# Minibinder variants against a bacterial ThuA-like domain-containing protein

Target, a bacterial ThuA-like domain-containing protein: MADAVFLGGDRYHKAEEAHAGIGPVLENAGLKVHYTSDFASLDADLFEGAKLLVILRDGMEWPNGHDADPERWMQPHQEEAIEQFVLSGGSFLVMHNSAWNYPWDGGYRRTVAGYFQFHPPYMHFDVHITDKDHPITRGVEDYEIEDEQHFIWFDNDRVDLFATSQGKDGRESASGYSYEYGKGRVAYLANGHRLVVLQHPSVQKLLTNAVNWLLRK

Starting binder: GLRELLEKLIAVLRKFIRKVHRSEDPDSEEGDDHEKRFYQGIDIAQNLIDTGKMFLENSKIVLEYAIELVREVGDDESVDEEVEVIKEVIKAL

Backbone model:
Amino acid sequence: MADAVFLGGDRYHKAEEAHAGIGPVLENAGLKVHYTSDFASLDADLFEGAKLLVILRDGMEWPNGHDADPERWMQPHQEEAIEQFVLSGGSFLVMHNSAWNYPWDGGYRRTVAGYFQFHPPYMHFDVHITDKDHPITRGVEDYEIEDEQHFIWFDNDRVDLFATSQGKDGRESASGYSYEYGKGRVAYLANGHRLVVLQHPSVQKLLTNAVNWLLRK
Amino acid sequence: GLRELLEKLIAVLRKFIRKVHRSEDPDSEEGDDHEKRFYQGIDIAQNLIDTGKMFLENSKIVLEYAIELVREVGDDESVDEEVEVIKEVIKAL
């Protein structure tokens, strides 16, 4: 039985980079981690005994490569399993693109409390810590990073926003939020396109703080 | 109606995805970036068709970026007709 389930990797993000950037944070928190790229395995049986779900993967699969459009992989029973896991006391770390191209309505959307829409090209932008009293932002100052600036719609009335991004054009979006959902906890962190992004000192602090908060430490 | 405009938008974006696949290495960082940004536009259009719900502020921004991207990828040919489709969708929103 694993303490954490970590689904990483998609067409645009190498699983080994996601695992290398985030895995050490999970292991340093004392978690036995089940690392997987097998999105179809996510279900209630896989979550049995787990405390934390981590996803860095979009909602698409590419069974036909470039020969056809991608397909949405997440099935209704998986949405239910994730929502019930969190409602029952599990915690969920939503990384980067893990709110993109998932079902627009249903258990996953309700649990994530947001939906990714787009990003400009990979470039430098600022991240502003907007709630310095939040456990996840402890010891984290505003920072600059080279990444994709993710524009995400989020449920303003349900979440505690603690960080925003601001592009060179002045446009802003959420870069981090958290909330309690049922008996569990959810956190979203936007930065994460590449290993070098995940290894940025400020991102590592946010990851460490987020994992500790999600585990109630 | 709006559904027909959204279907035209999807067709335009798919045309440029195929152009990326023919003229760029789609497994390169630049090809991947172009491909997924077109699919971001398709995802918004499909959500509007499927649900009738919109995230209006970001939807218009995404489509403005799609115009820029169509011009970038289509660089050696006229894209006026395709850009007009995108503009018509923005106006209808």

All structures and binding outcomes described here were predicted by computer rather than measured.

## 1. K36E

Binder K36, on helix 2, lay against target Y12, W100 and H119 and formed a salt bridge with E148. With glutamate there, predicted binding was preserved, and the starting design remained the parent. E36 kept the three ring contacts and hydrogen-bonded to target H119, which may have offset placing an acid beside E148.

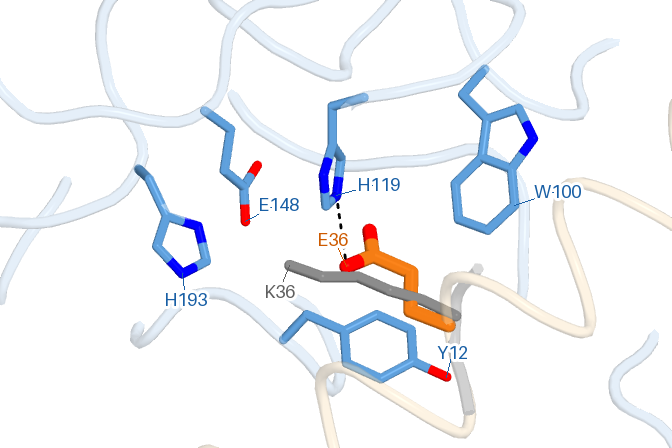
K36E with target Y12, W100, H119 and E148, showing the old side chain in gray, the new in orange and target residues in blue. Only one of the repeated predictions is pictured each time, with dashes for its possible hydrogen bonds; the text goes by what most predictions agree on, which may be fewer bonds.

## 2. E29F and Y39A

On helix 2, E29 paired with target R194, while Y39 rested on target W62, P70 and W100 and hydrogen-bonded to D69. The modelled interaction suffered badly, and both replacements were dropped. F29 lay against target Y122 and R194, and A39 reached only target W100. I suspect the missing tyrosine ring, but its effect cannot be separated from the lost salt bridge.

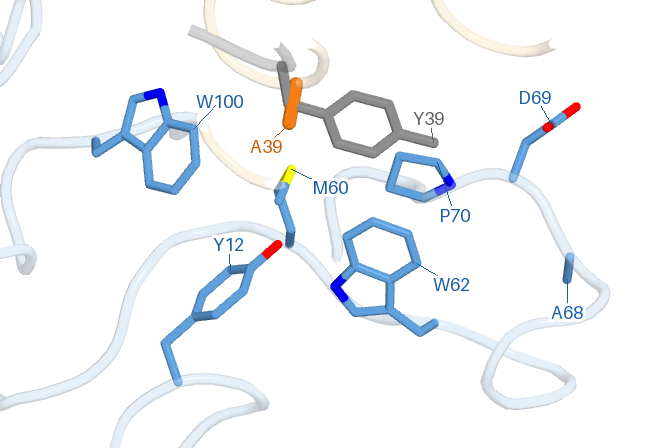
Y39A with target W62, D69, P70 and W100.

## 3. D33P

D33, early in helix 2, only grazed target H119 and P121. My read on the prediction was a loss in affinity, so the parent stayed. P33 made no lasting contact, and binder H21, P26 and E29 lost interactions with target H66 and R194. Proline may have distorted the helix and shifted the preceding loop.

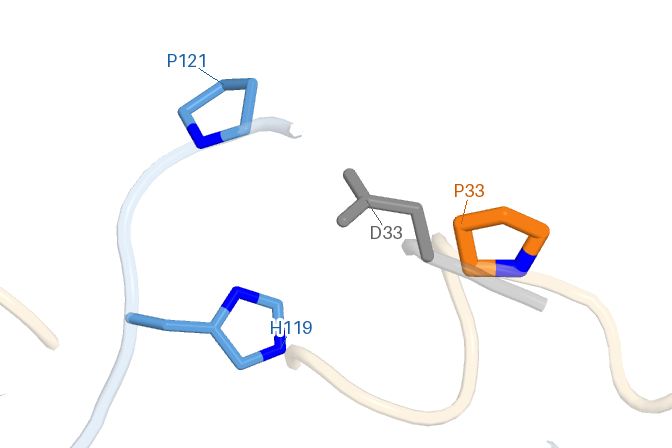
D33P beside target H119 and P121.

## 4. V62G

V62, on helix 3, leaned on target F118. Predicted binding was enhanced in the glycine mutant, which became the parent. G62 hardly reached that ring, but binder Y65 now met target P121 and binder N47 met target Y115, while some other packing lapsed. Glycine usually destabilizes a helix, so the gain may have come from giving helix 3 room to settle.

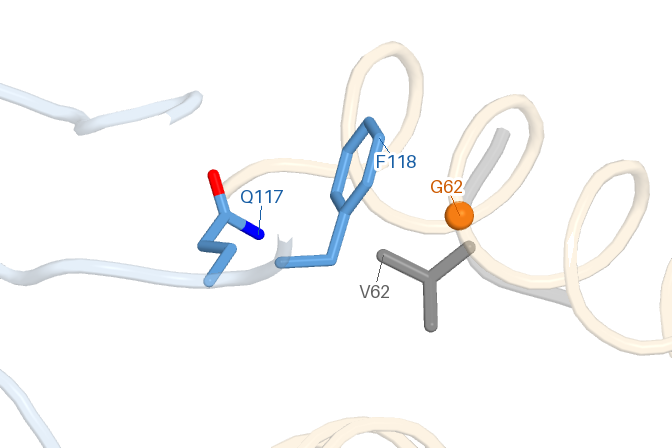
V62G beside target Q117 and F118.

## 5. Q40R

Q40, midway along helix 2, sat among target W100, F116, F118 and H119, hydrogen-bonding to the histidine's backbone and side chain. The computed interaction suffered greatly, and glutamine was kept. R40 still touched the first three rings but made neither hydrogen bond. Arginine is longer, charged and lacks the amide's acceptor, so it probably could not fit that geometry.

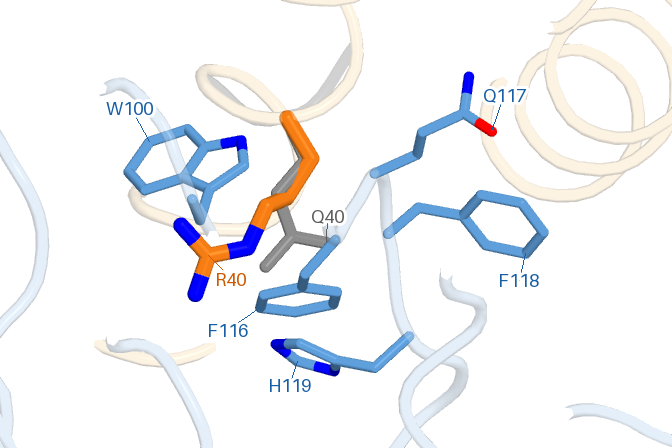
Q40R among target W100, F116, F118 and H119.

## 6. D32L and S59A

D32, on helix 2, touched target Y12, and S59, on helix 3, hydrogen-bonded to target Q117. I read this prediction as a gain in affinity, and both replacements entered the parent. L32 covered target R11 and Y12, A59 only brushed target Q117, and binder D27 gained bonds to target R11 and H66. Leucine plausibly suited an aromatic ring and an arginine's aliphatic stem, though neither replacement was tested alone.

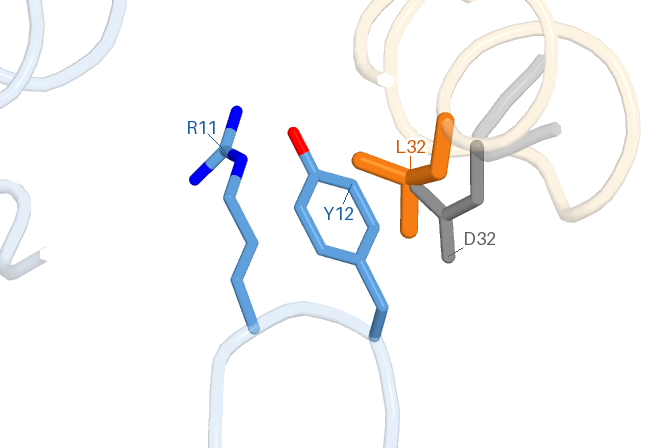
D32L against target R11 and Y12.

## 7. D43Y

D43, on helix 2, hydrogen-bonded to target W100 and Y115. Predicted binding was sharply diminished in this mutant, which was set aside. Y43 pressed against target M60, W100 and N101 but made neither bond. This spot apparently preferred a compact hydrogen-bond acceptor to extra aromatic surface.

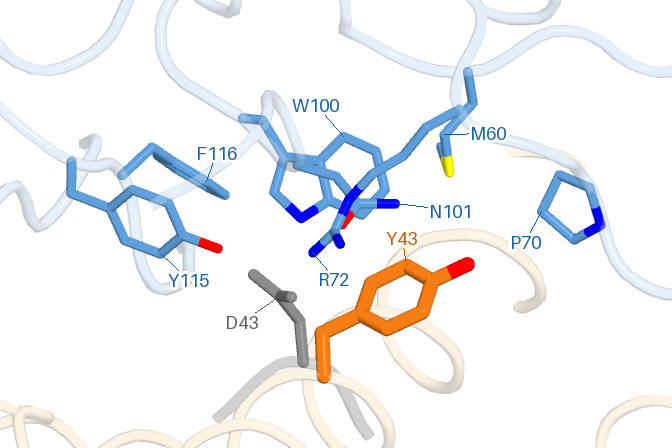
D43Y with target M60, W100, N101 and Y115.

## 8. K36W

In the current parent, K36 touched target Y12 and W100 and paired with E148. The predicted interaction suffered with tryptophan, so lysine stayed. W36 added target F116 and H119 but lost the salt bridge, and binder R37 came away from target H119 and P121. Since glutamate had been tolerated here, bulk seemed a likelier cause than lost charge.

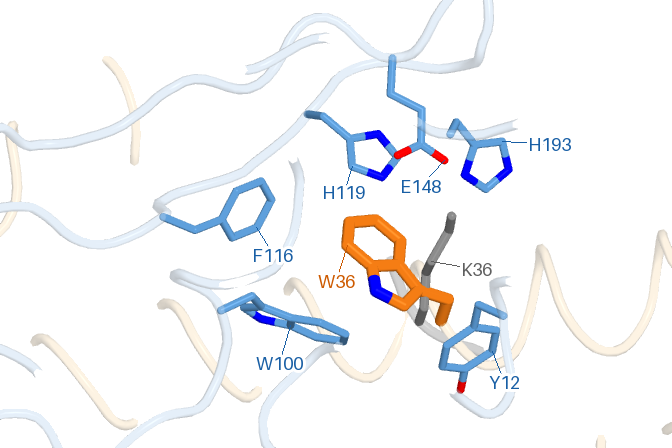
K36W among target Y12, W100, F116, H119 and E148.

## 9. Y39V

Binder Y39 still spanned target W62, P70 and W100, with a hydrogen bond to D69. My read was no real difference in expected affinity, and the parent kept tyrosine. V39 nestled against target M60, W62 and W100. A smaller hydrophobic side chain seemed sufficient here, even without the hydrogen bond.

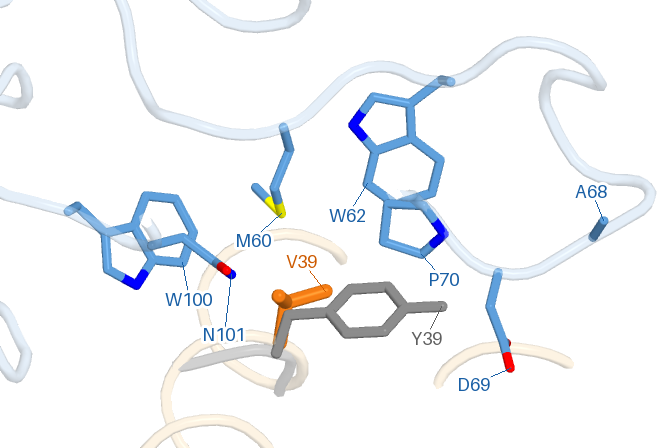
Y39V with target M60, W62, D69, P70 and W100.

## 10. D33E and Y65E

Binder D33 sat near the like charge of target E148, while Y65, on helix 3, lay across target F118, P120 and P121. Modelled binding was diminished, and neither replacement was retained. E33 remained near the target acid. E65 gave up target P121 and paired with R171, which lost its salt bridge to binder E64. The mutant may have sacrificed ring packing merely to swap salt bridges, although D33E could also have contributed.

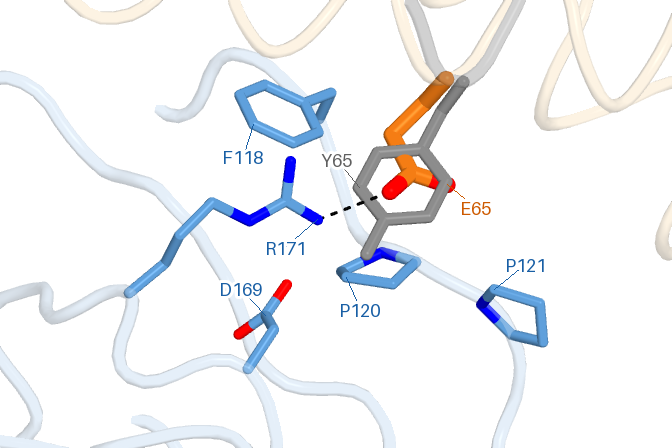
Y65E with target F118, P120, P121 and R171.

## 11. A59Q

Binder A59 had only a glancing contact with target Q117. The predicted interaction suffered heavily with glutamine, and alanine stayed. Q59 engaged that residue no better, while the distant binder residues H21, P26 and D27 let go of target H66. The local contacts did not explain so large a loss, though a longer side chain might have tilted the binder.

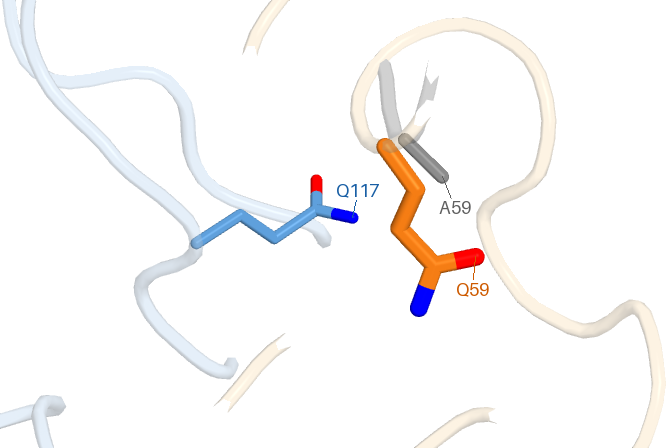
A59Q beside target Q117.

## 12. K53I

K53, in the loop between helices 2 and 3, rested on target W104. I read the prediction as a large loss in affinity, and the parent was unchanged. The mutant could not be placed reliably on the target, leaving no contacts to interpret. A β-branched residue may have suited the loop poorly, but that is a guess.

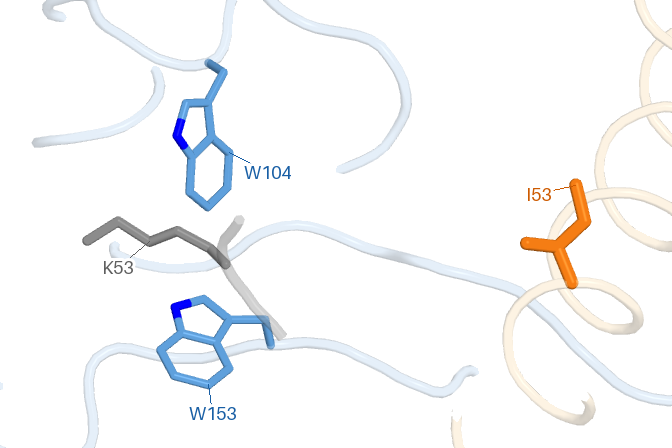
K53I, laid onto the parent's pose, with target W104 and W153.

## 13. H21N and T51N

H21, on helix 1, touched target H66, and T51, on helix 2, touched target W104. Computed binding was preserved, and the parent stood. N21 hydrogen-bonded to the backbone and side chain of target H66, whereas N51 scarcely reached target W104. The two effects may have cancelled, or both may have been small.

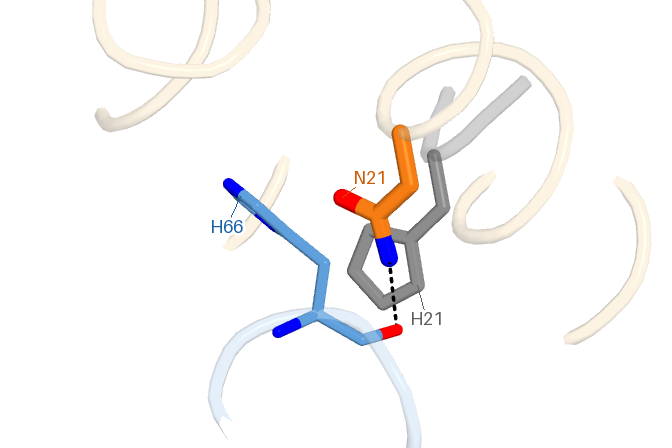
H21N beside target H66.

## 14. E35D and K53F

E35, on helix 2, paired with target R11, hydrogen-bonded to Y12 and touched W62, while binder K53 lay on target W104. The modelled interaction suffered severely, and both replacements were discarded. D35 kept its polar bonds but fell short of target W62, F53 found no stable partner, and several binder contacts with target H66 vanished. After K53I, I suspect position 53, but the shorter acid may have shared the blame.

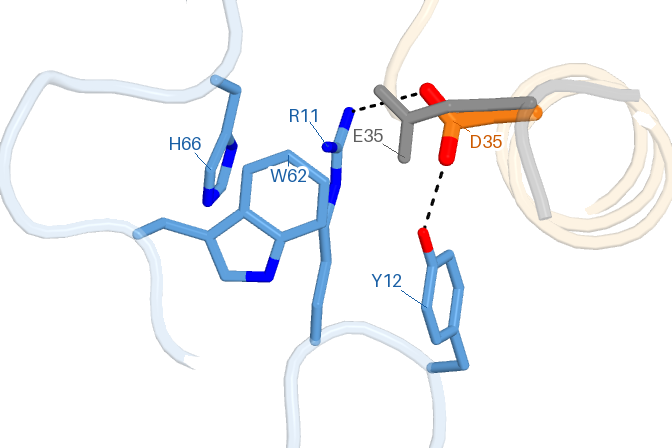
E35D with target R11, Y12, W62 and H66.

## 15. F55S

F55, in the loop before helix 3, had no consistent target contact in this parent. My read was a gain in predicted affinity, and the mutant became the parent. S55 tucked against target W153 and hydrogen-bonded through its backbone to target Q117. Binder Q46, N47 and D50 closed on target W104 as binder K53 left it. Removing an idle ring probably let the loop and the end of helix 2 seat more closely.

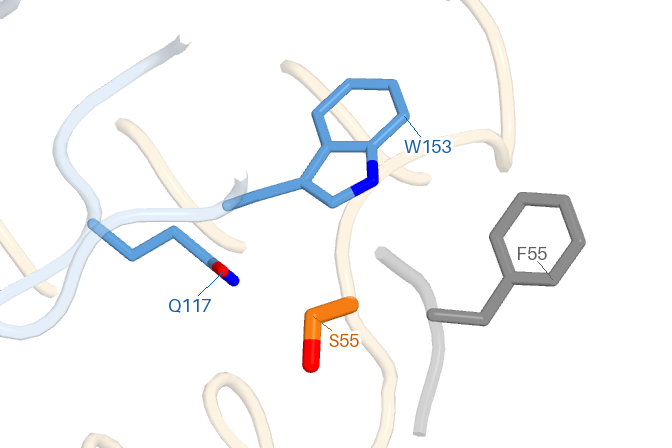
F55S with target Q117 and W153, the F55 binder laid onto the mutant's pose.

## 16. I61Y

I61, on helix 3, lay against target F118 and R171. Predicted binding was preserved with tyrosine, and the parent kept isoleucine. Y61 held both contacts and also reached target F151, suggesting room for a ring but little reward for one.

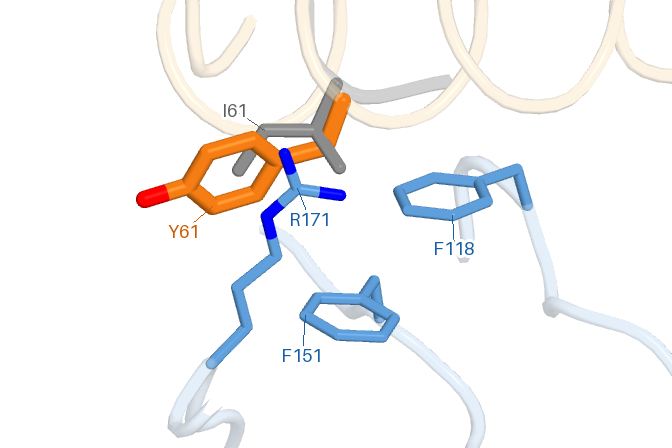
I61Y with target F118, F151 and R171.

## The final design and what the target favors

The best design carried D32L, F55S, S59A and V62G. It was predicted to bind far better than the start, with a confidently modelled interface.

Final binder: GLRELLEKLIAVLRKFIRKVHRSEDPDSEEGLDHEKRFYQGIDIAQNLIDTGKMSLENAKIGLEYAIELVREVGDDESVDEEVEVIKEVIKAL

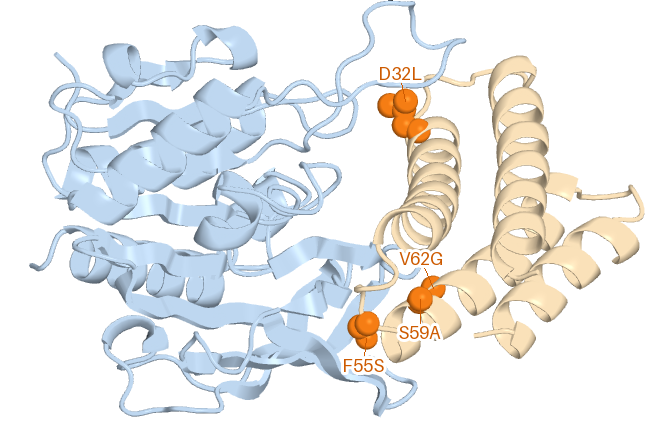
The final complex, with the target pale blue, the binder pale orange and side chains that differ from the start as orange spheres.

Binder helix 2 carried most of the interface. The predictions favored glutamine at 40 to bond with target H119, a compact acceptor at 43 for target Y115, and a hydrophobic side chain at 39, tyrosine or valine, against target W62 and W100. Position 36 accepted a flexible residue of either charge. Near target R11 and Y12, the favored designs had leucine at 32 and glutamate at 35, and they kept tyrosine at 65 over target F118 and its neighboring prolines, though these three preferences rested on double mutants.

Along the binder's loop and helix 3, facing target Q117, F118 and W153, the predictions favored small residues at 55, 59 and 62, with lysine retained at 53 and either isoleucine or tyrosine at 61. They disfavored proline at 33, large rings at 36 and 43, arginine at 40, isoleucine at 53 and glutamine at 59.